# Nanobody substitutions against a VRR-NUC domain-containing protein

Target, a VRR-NUC domain-containing protein: MPPRLTDHERRLRTITEAAWQSKVQQLLTVYGWRWFHAPNNRPGRGGYVQNIKAGYPDITAVRGNRTIYAELKTETGKTTEDQDAWLEDLANAGHETYVWRPRDIDDVIAILSSQWKPAKAA

Starting nanobody, numbered sequentially along the chain: EVQLQASGGGFVQPGGSLRLSCAASGYDISLYLMGWFRQAPGKEREFVSAIGDRSRPKTYYADSVKGRFTISRDNSKNTVYLQMNSLRAEDTATYYCAPSGGYYNYGRENVYAYWGQGTQVTVSS

The two are predicted to dock like this:
């Protein structure tokens, strides 16, 4: 039996990648991050030149001692093998890496504002 | 509202076994990497194990627990399990579970959120 979507879930699925990208960039700016959004590399019709390595994360951002790499997806979008490989290598190099979808907005706010609440201190 | 409940802790002798459960409500755990951490009194919380999301269900273990602990999930019950075998005194801790927003940062607690109450595991003769 296929799952039924809530009204909230249906709303999230209508959010385009461009709208989600715009929202994340706004949050990065509001919370004082220096950020860069990588251009989209698509196979061109008869085109050849690639400006960005396949799978490179959409967002690079720095603030203080923190560097974040994030891939932005629509609610149902999936990462590619190249995207996962980049994120894994960046994480192994010690940087924060994320895949953010519209459902993650509260987490994005917490991560970017430095108001992330860890588990209760011992 | 997202809630997680860890359970299954208890008192056990060295060499014994326990199975911890982490039942989630308010979200679908199959969409997230889920992790177990533990904290002994007076120590920092440390990574124990993680299991990837439904599309990449790879498992990860801290070196100190490899071969003794097994993480699994049952998506129909929205629950993650940690089977702990060959328990030692140094495994005594409160065990916590949480979802991660950073799949490949699975060993770093700062990428996890929605920490619930933990469950106490005490290994003593």

All structures and binding outcomes here are computed predictions, not measurements.

## 1. What happens with Y104R?

With Y104R, computed binding goes down. In the parent, for now the starting design, this CDR3 tyrosine lies against the target's helical D84, L87 and E88. Arginine might seem to suit the acids, but the candidate cannot be placed reliably on the target. Perhaps a positive charge is no replacement for a broad ring.

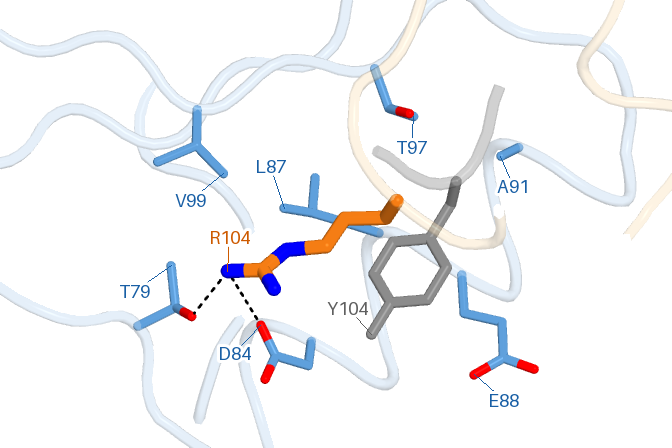
Y104R near target D84, L87 and E88, with the old side chain gray, the new one orange and target residues blue. In every panel, a dashed line is a polar contact in that particular model; the text goes by what most predictions agree on, which may be fewer bonds.

## 2. How do Y104A and R108L fare together?

Y104A with R108L gives a poorer predicted binder, whose position is uncertain. Alanine removes the ring that rests on target D84, L87 and E88, while leucine cannot make the hydrogen bond from the CDR3 arginine to the backbone of target G94. Either loss could be responsible.

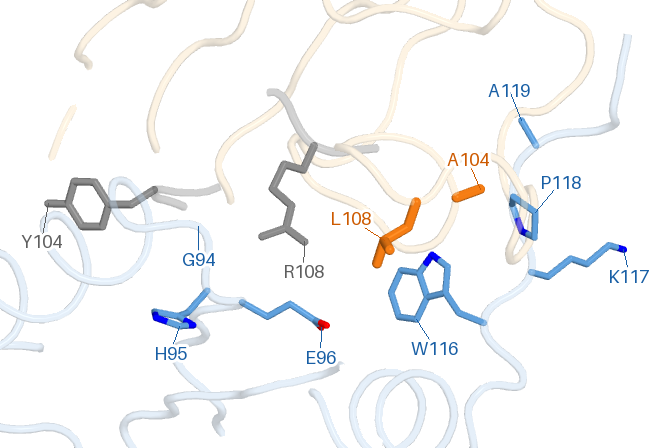
Y104A and R108L overlaid on the parent's pose, with target G94, E96 and W116.

## 3. What about N105H with A113Y?

N105H and A113Y together are expected to hurt. The parent's N105 hydrogen-bonds to the backbone of target H95 and T97 and to the T97 side chain, and its A113 touches target W116. Both CDR3 positions receive bulkier rings, but no dependable complex emerges to show whether either is accommodated.

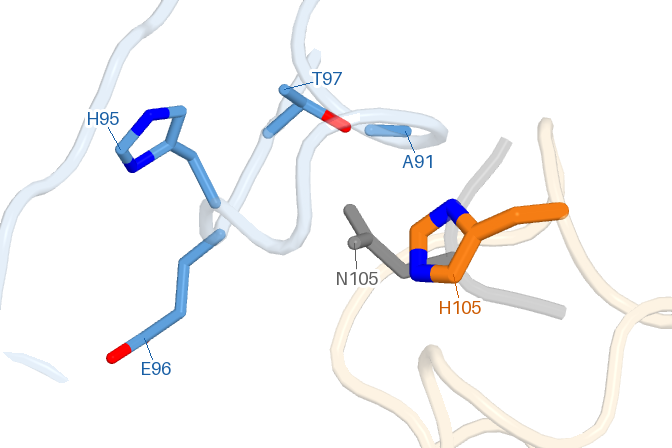
N105H beside target A91, H95 and T97.

## 4. What does N110S do?

The predicted effect of N110S is negative. This CDR3 asparagine only grazes target W116, yet the serine candidate has no well-defined binding mode. So faint a contact does not explain the result.

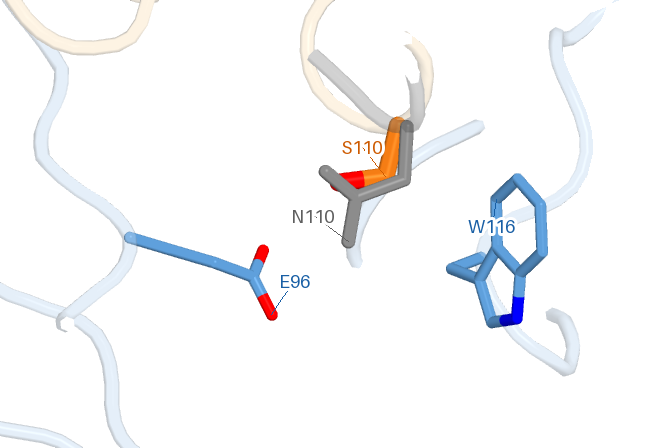
N110S with target E96 and W116.

## 5. How does Y112S compare with the parent?

The Y112S candidate is predicted to bind worse, and its placement is doubtful. The parent's Y112 hardly reaches target W116, so the ring may matter more for shaping CDR3 than for touching the target.

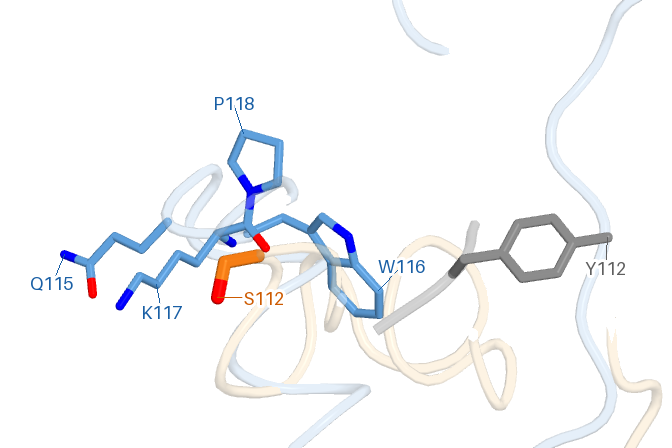
Y112S superposed on the parent's pose, near target W116, K117 and P118.

## 6. What follows from N105Q?

N105Q sends computed binding down, leaving no trustworthy pose. Glutamine keeps the amide but adds a carbon to its reach. The hydrogen bonds to target H95 and T97 probably depend on asparagine's shorter length, an idea also compatible with the histidine in candidate 3.

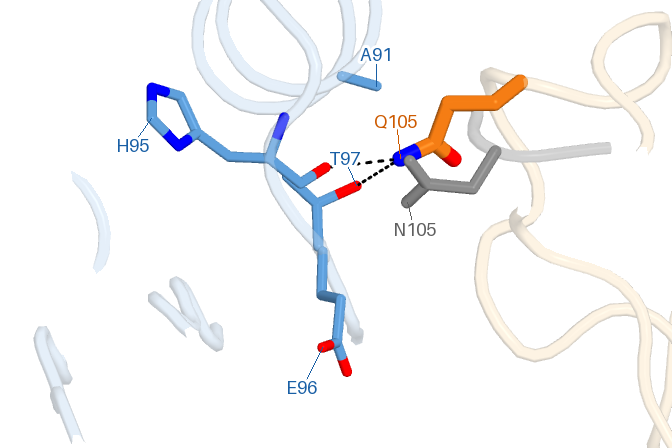
N105Q next to target H95, E96 and T97.

## 7. How does the pair G101L and Y104G perform?

G101L plus Y104G is a poorer predicted binder, with an unresolved position on the target. Leucine adds bulk where the CDR3 glycine skims target T97, Y98 and V99, and glycine strips away the ring facing target D84, L87 and E88. This candidate alone cannot separate the two effects.

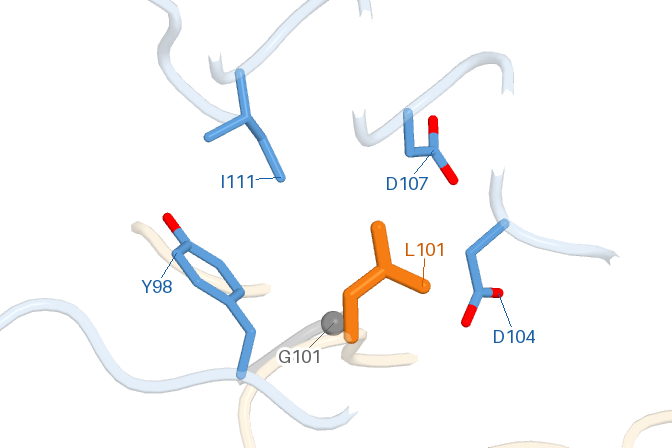
G101L among target Y98, D104, D107 and I111.

## 8. What comes of G102L with Y104F?

For G102L with Y104F, the predicted effect is negative and the complex uncertain. Phenylalanine keeps the ring that meets target D84, L87 and E88, losing only the hydroxyl. Leucine replaces a CDR3 glycine lying lightly against target T97 and Y98. Crowding there is plausible, but neither substitution is isolated.

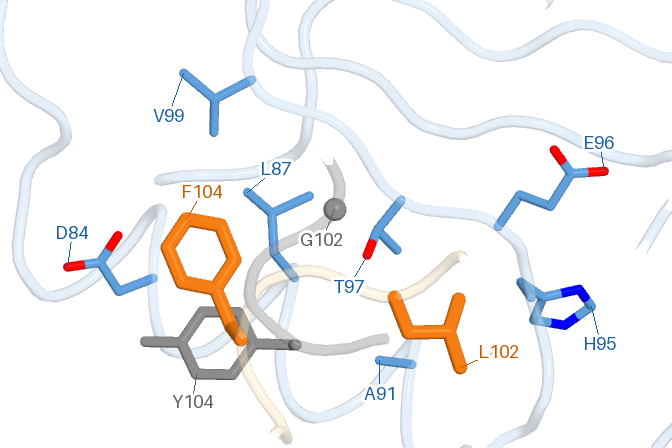
Y104F and G102L with target D84, L87, T97 and V99.

## 9. What is the effect of Y112Q?

Y112Q is expected to hurt. Glutamine is longer than the serine tried earlier, yet again no convincing pose appears. Since the tyrosine only brushes target W116, both results suggest a supporting role for its ring within the nanobody.

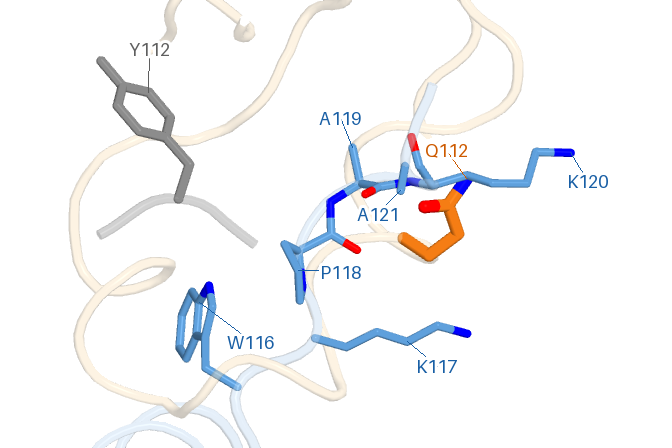
Y112Q laid over the parent's pose, with target W116, K117 and P118.

## 10. What does G101L do alone?

With G101L alone, computed binding goes up, and this candidate becomes the parent. Where glycine scarcely met the target's T97–V99 strand, leucine packs against the target's helical D104 and D107, probably filling spare room. The nanobody's Y32, in CDR1, trades its hydrogen bond to target D104 for bonding and packing with D107, and its Y104 gains a hydrogen bond to target D84. In hindsight, Y104G is the likely liability in candidate 7.

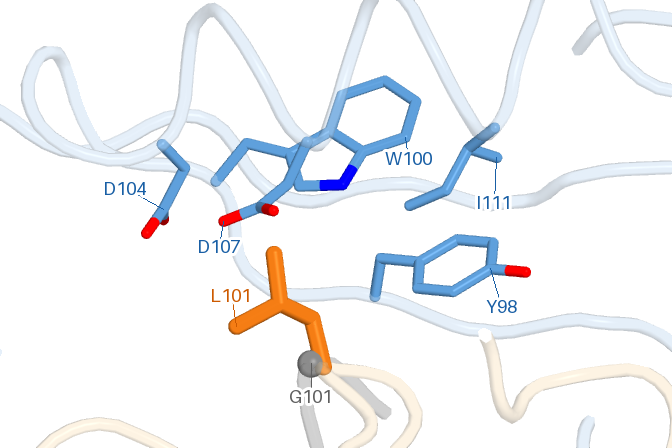
G101L with target Y98, W100, D104 and D107.

## 11. Where does R108S lead?

R108S yields a poorer predicted binder. In the current parent, the arginine rests against G94 of the target. Serine may be too short to reach that spot, though the modelled complex is too unreliable to confirm this.

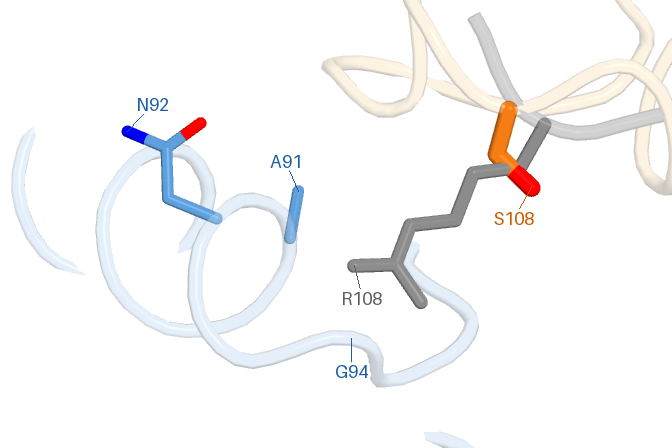
R108S near target A91, N92 and G94.

## 12. What do R108K and V111T do together?

R108K with V111T is predicted to bind better, and both are carried forward. The lysine hydrogen-bonds to the backbone of target N92, replacing arginine's contact with G94. The CDR3 threonine, similar in shape to valine, keeps the packing against target E96 and Y98. A long, positive side chain may suit position 108, given the serine and leucine candidates, but neither substitution can be credited separately.

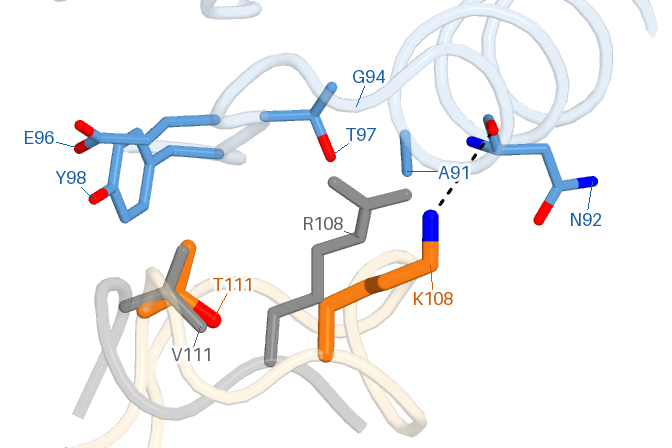
V111T and R108K with target N92, G94, E96 and Y98.

## 13. How does A113L fare?

The predicted effect of A113L is strongly positive, making it the new parent. Alanine touched target W116, whereas leucine settles against D107 and I111 on a target helix. The pose shifts, and the nanobody loses packing between its L101 and target Y98, and between its framework W115 and target P118. A snug fit of leucine against hydrophobic I111 probably outweighs those losses.

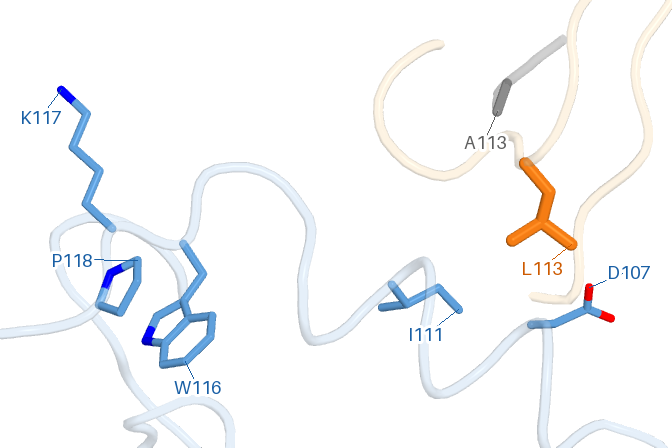
A113L with target D107, I111 and W116.

## 14. What changes with Y114H?

Y114H is expected to help, and it is kept. Like tyrosine, this CDR3 histidine hydrogen-bonds to target D107, but it also packs against it. In CDR1, the nanobody's Y27 gains a hydrogen bond to target D107, while its Y32 leaves D107 to bond with target R103 and D104. The smaller ring may let these polar groups arrange themselves more comfortably.

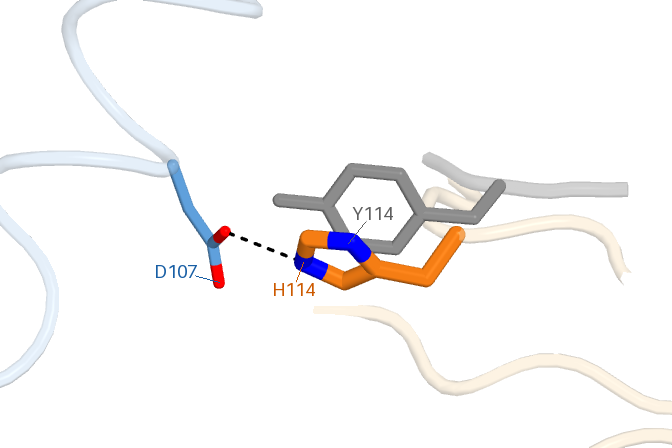
Y114H beside target D107.

## 15. What results from N110Y?

Computed binding goes down sharply with N110Y. The parent's asparagine now packs against target W116, but tyrosine lies against target E96 and P118 instead. The nanobody also loses the hydrogen bond from its Y27 to target D107 and the packing of its L101 on target W100. With serine also unfavorable earlier, asparagine's size and shape may fit this position particularly well.

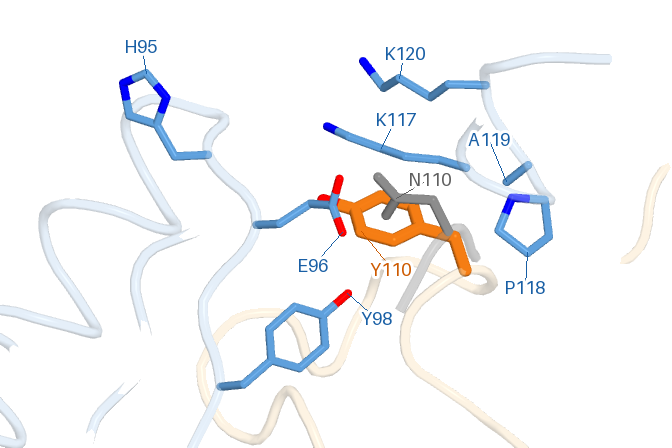
N110Y with target E96, Y98 and P118.

## 16. What does G102P do?

G102P is a far poorer predicted binder, with no credible placement. The glycine makes only slight contact with target T97 and Y98. Proline restricts the backbone and removes its amide hydrogen, so CDR3 may need glycine's flexibility or smallness here, which would also fit the leucine in candidate 8.

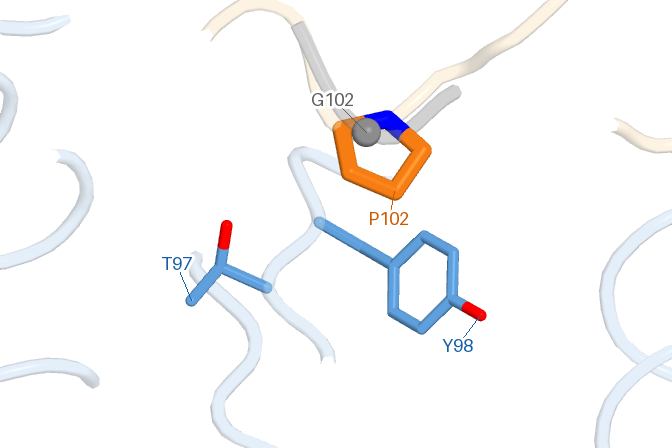
G102P superposed on the parent's pose, beside target T97 and Y98.

## 17. How does Y32Q turn out?

The Y32Q candidate is predicted to bind much worse. The parent's CDR1 tyrosine hydrogen-bonds to target R103 and D104. Glutamine can also form hydrogen bonds but probably lacks the reach and rigidity needed, although the uncertain pose leaves this open.

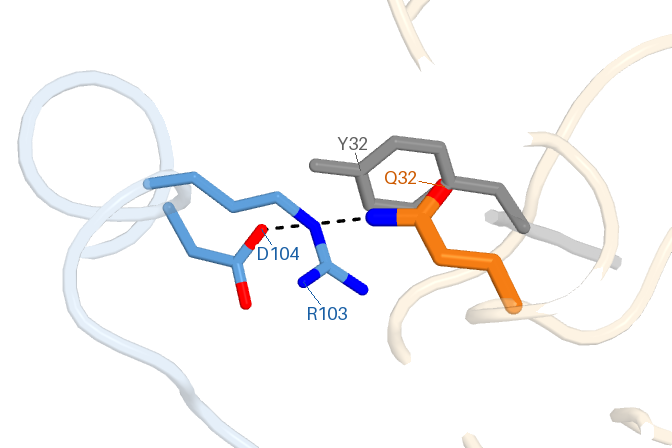
Y32Q with target R103 and D104.

## The resulting design and what the target favors

Candidate 14 is the best overall, carrying G101L, R108K, V111T, A113L and Y114H. It is predicted to bind far better than the starting nanobody, and its interface is modelled with confidence.

Final sequence: EVQLQASGGGFVQPGGSLRLSCAASGYDISLYLMGWFRQAPGKEREFVSAIGDRSRPKTYYADSVKGRFTISRDNSKNTVYLQMNSLRAEDTATYYCAPSLGYYNYGKENTYLHWGQGTQVTVSS

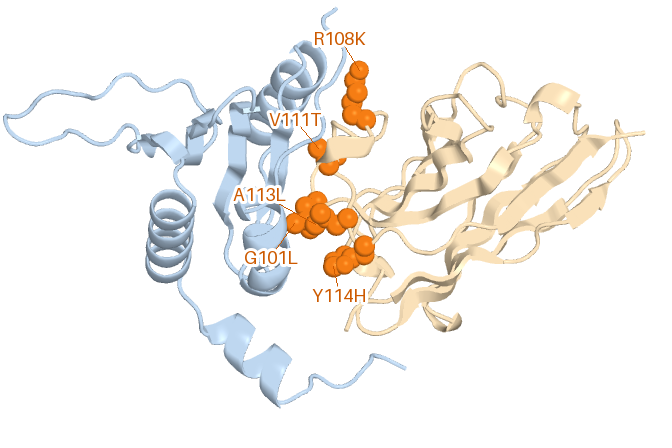
The final complex, with the target pale blue, the nanobody pale orange and side chains that differ from the start as orange spheres.

The predictions favor medium-sized hydrophobic side chains against the target helix bearing D104, D107 and I111. The nanobody's L101 covers target Y98, W100, D104 and D107, and its L113 meets D107 and I111. Around them, polar rings are favored: the nanobody's H114 and Y27 bond to target D107, and its Y32 to target R103 and D104, with its L31 resting on R103.

Along the target's strand, the modelled interface relies on backbone pairing between nanobody L101 and target V99, the short amide of nanobody N105 at target H95 and T97, and compact T111 against target E96 and Y98. At the target's D84–E88 helix, the predictions favor keeping the nanobody's Y104, with its CDR2 R56 forming a salt bridge to D84.

They also favor leaving the nanobody's G102, N110 and Y112 alone, however light their contacts first appear. The changes they argue against are removing the rings at 32, 104 or 112, lengthening 105, shortening 108 to serine, resizing 110 and stiffening the loop at 102.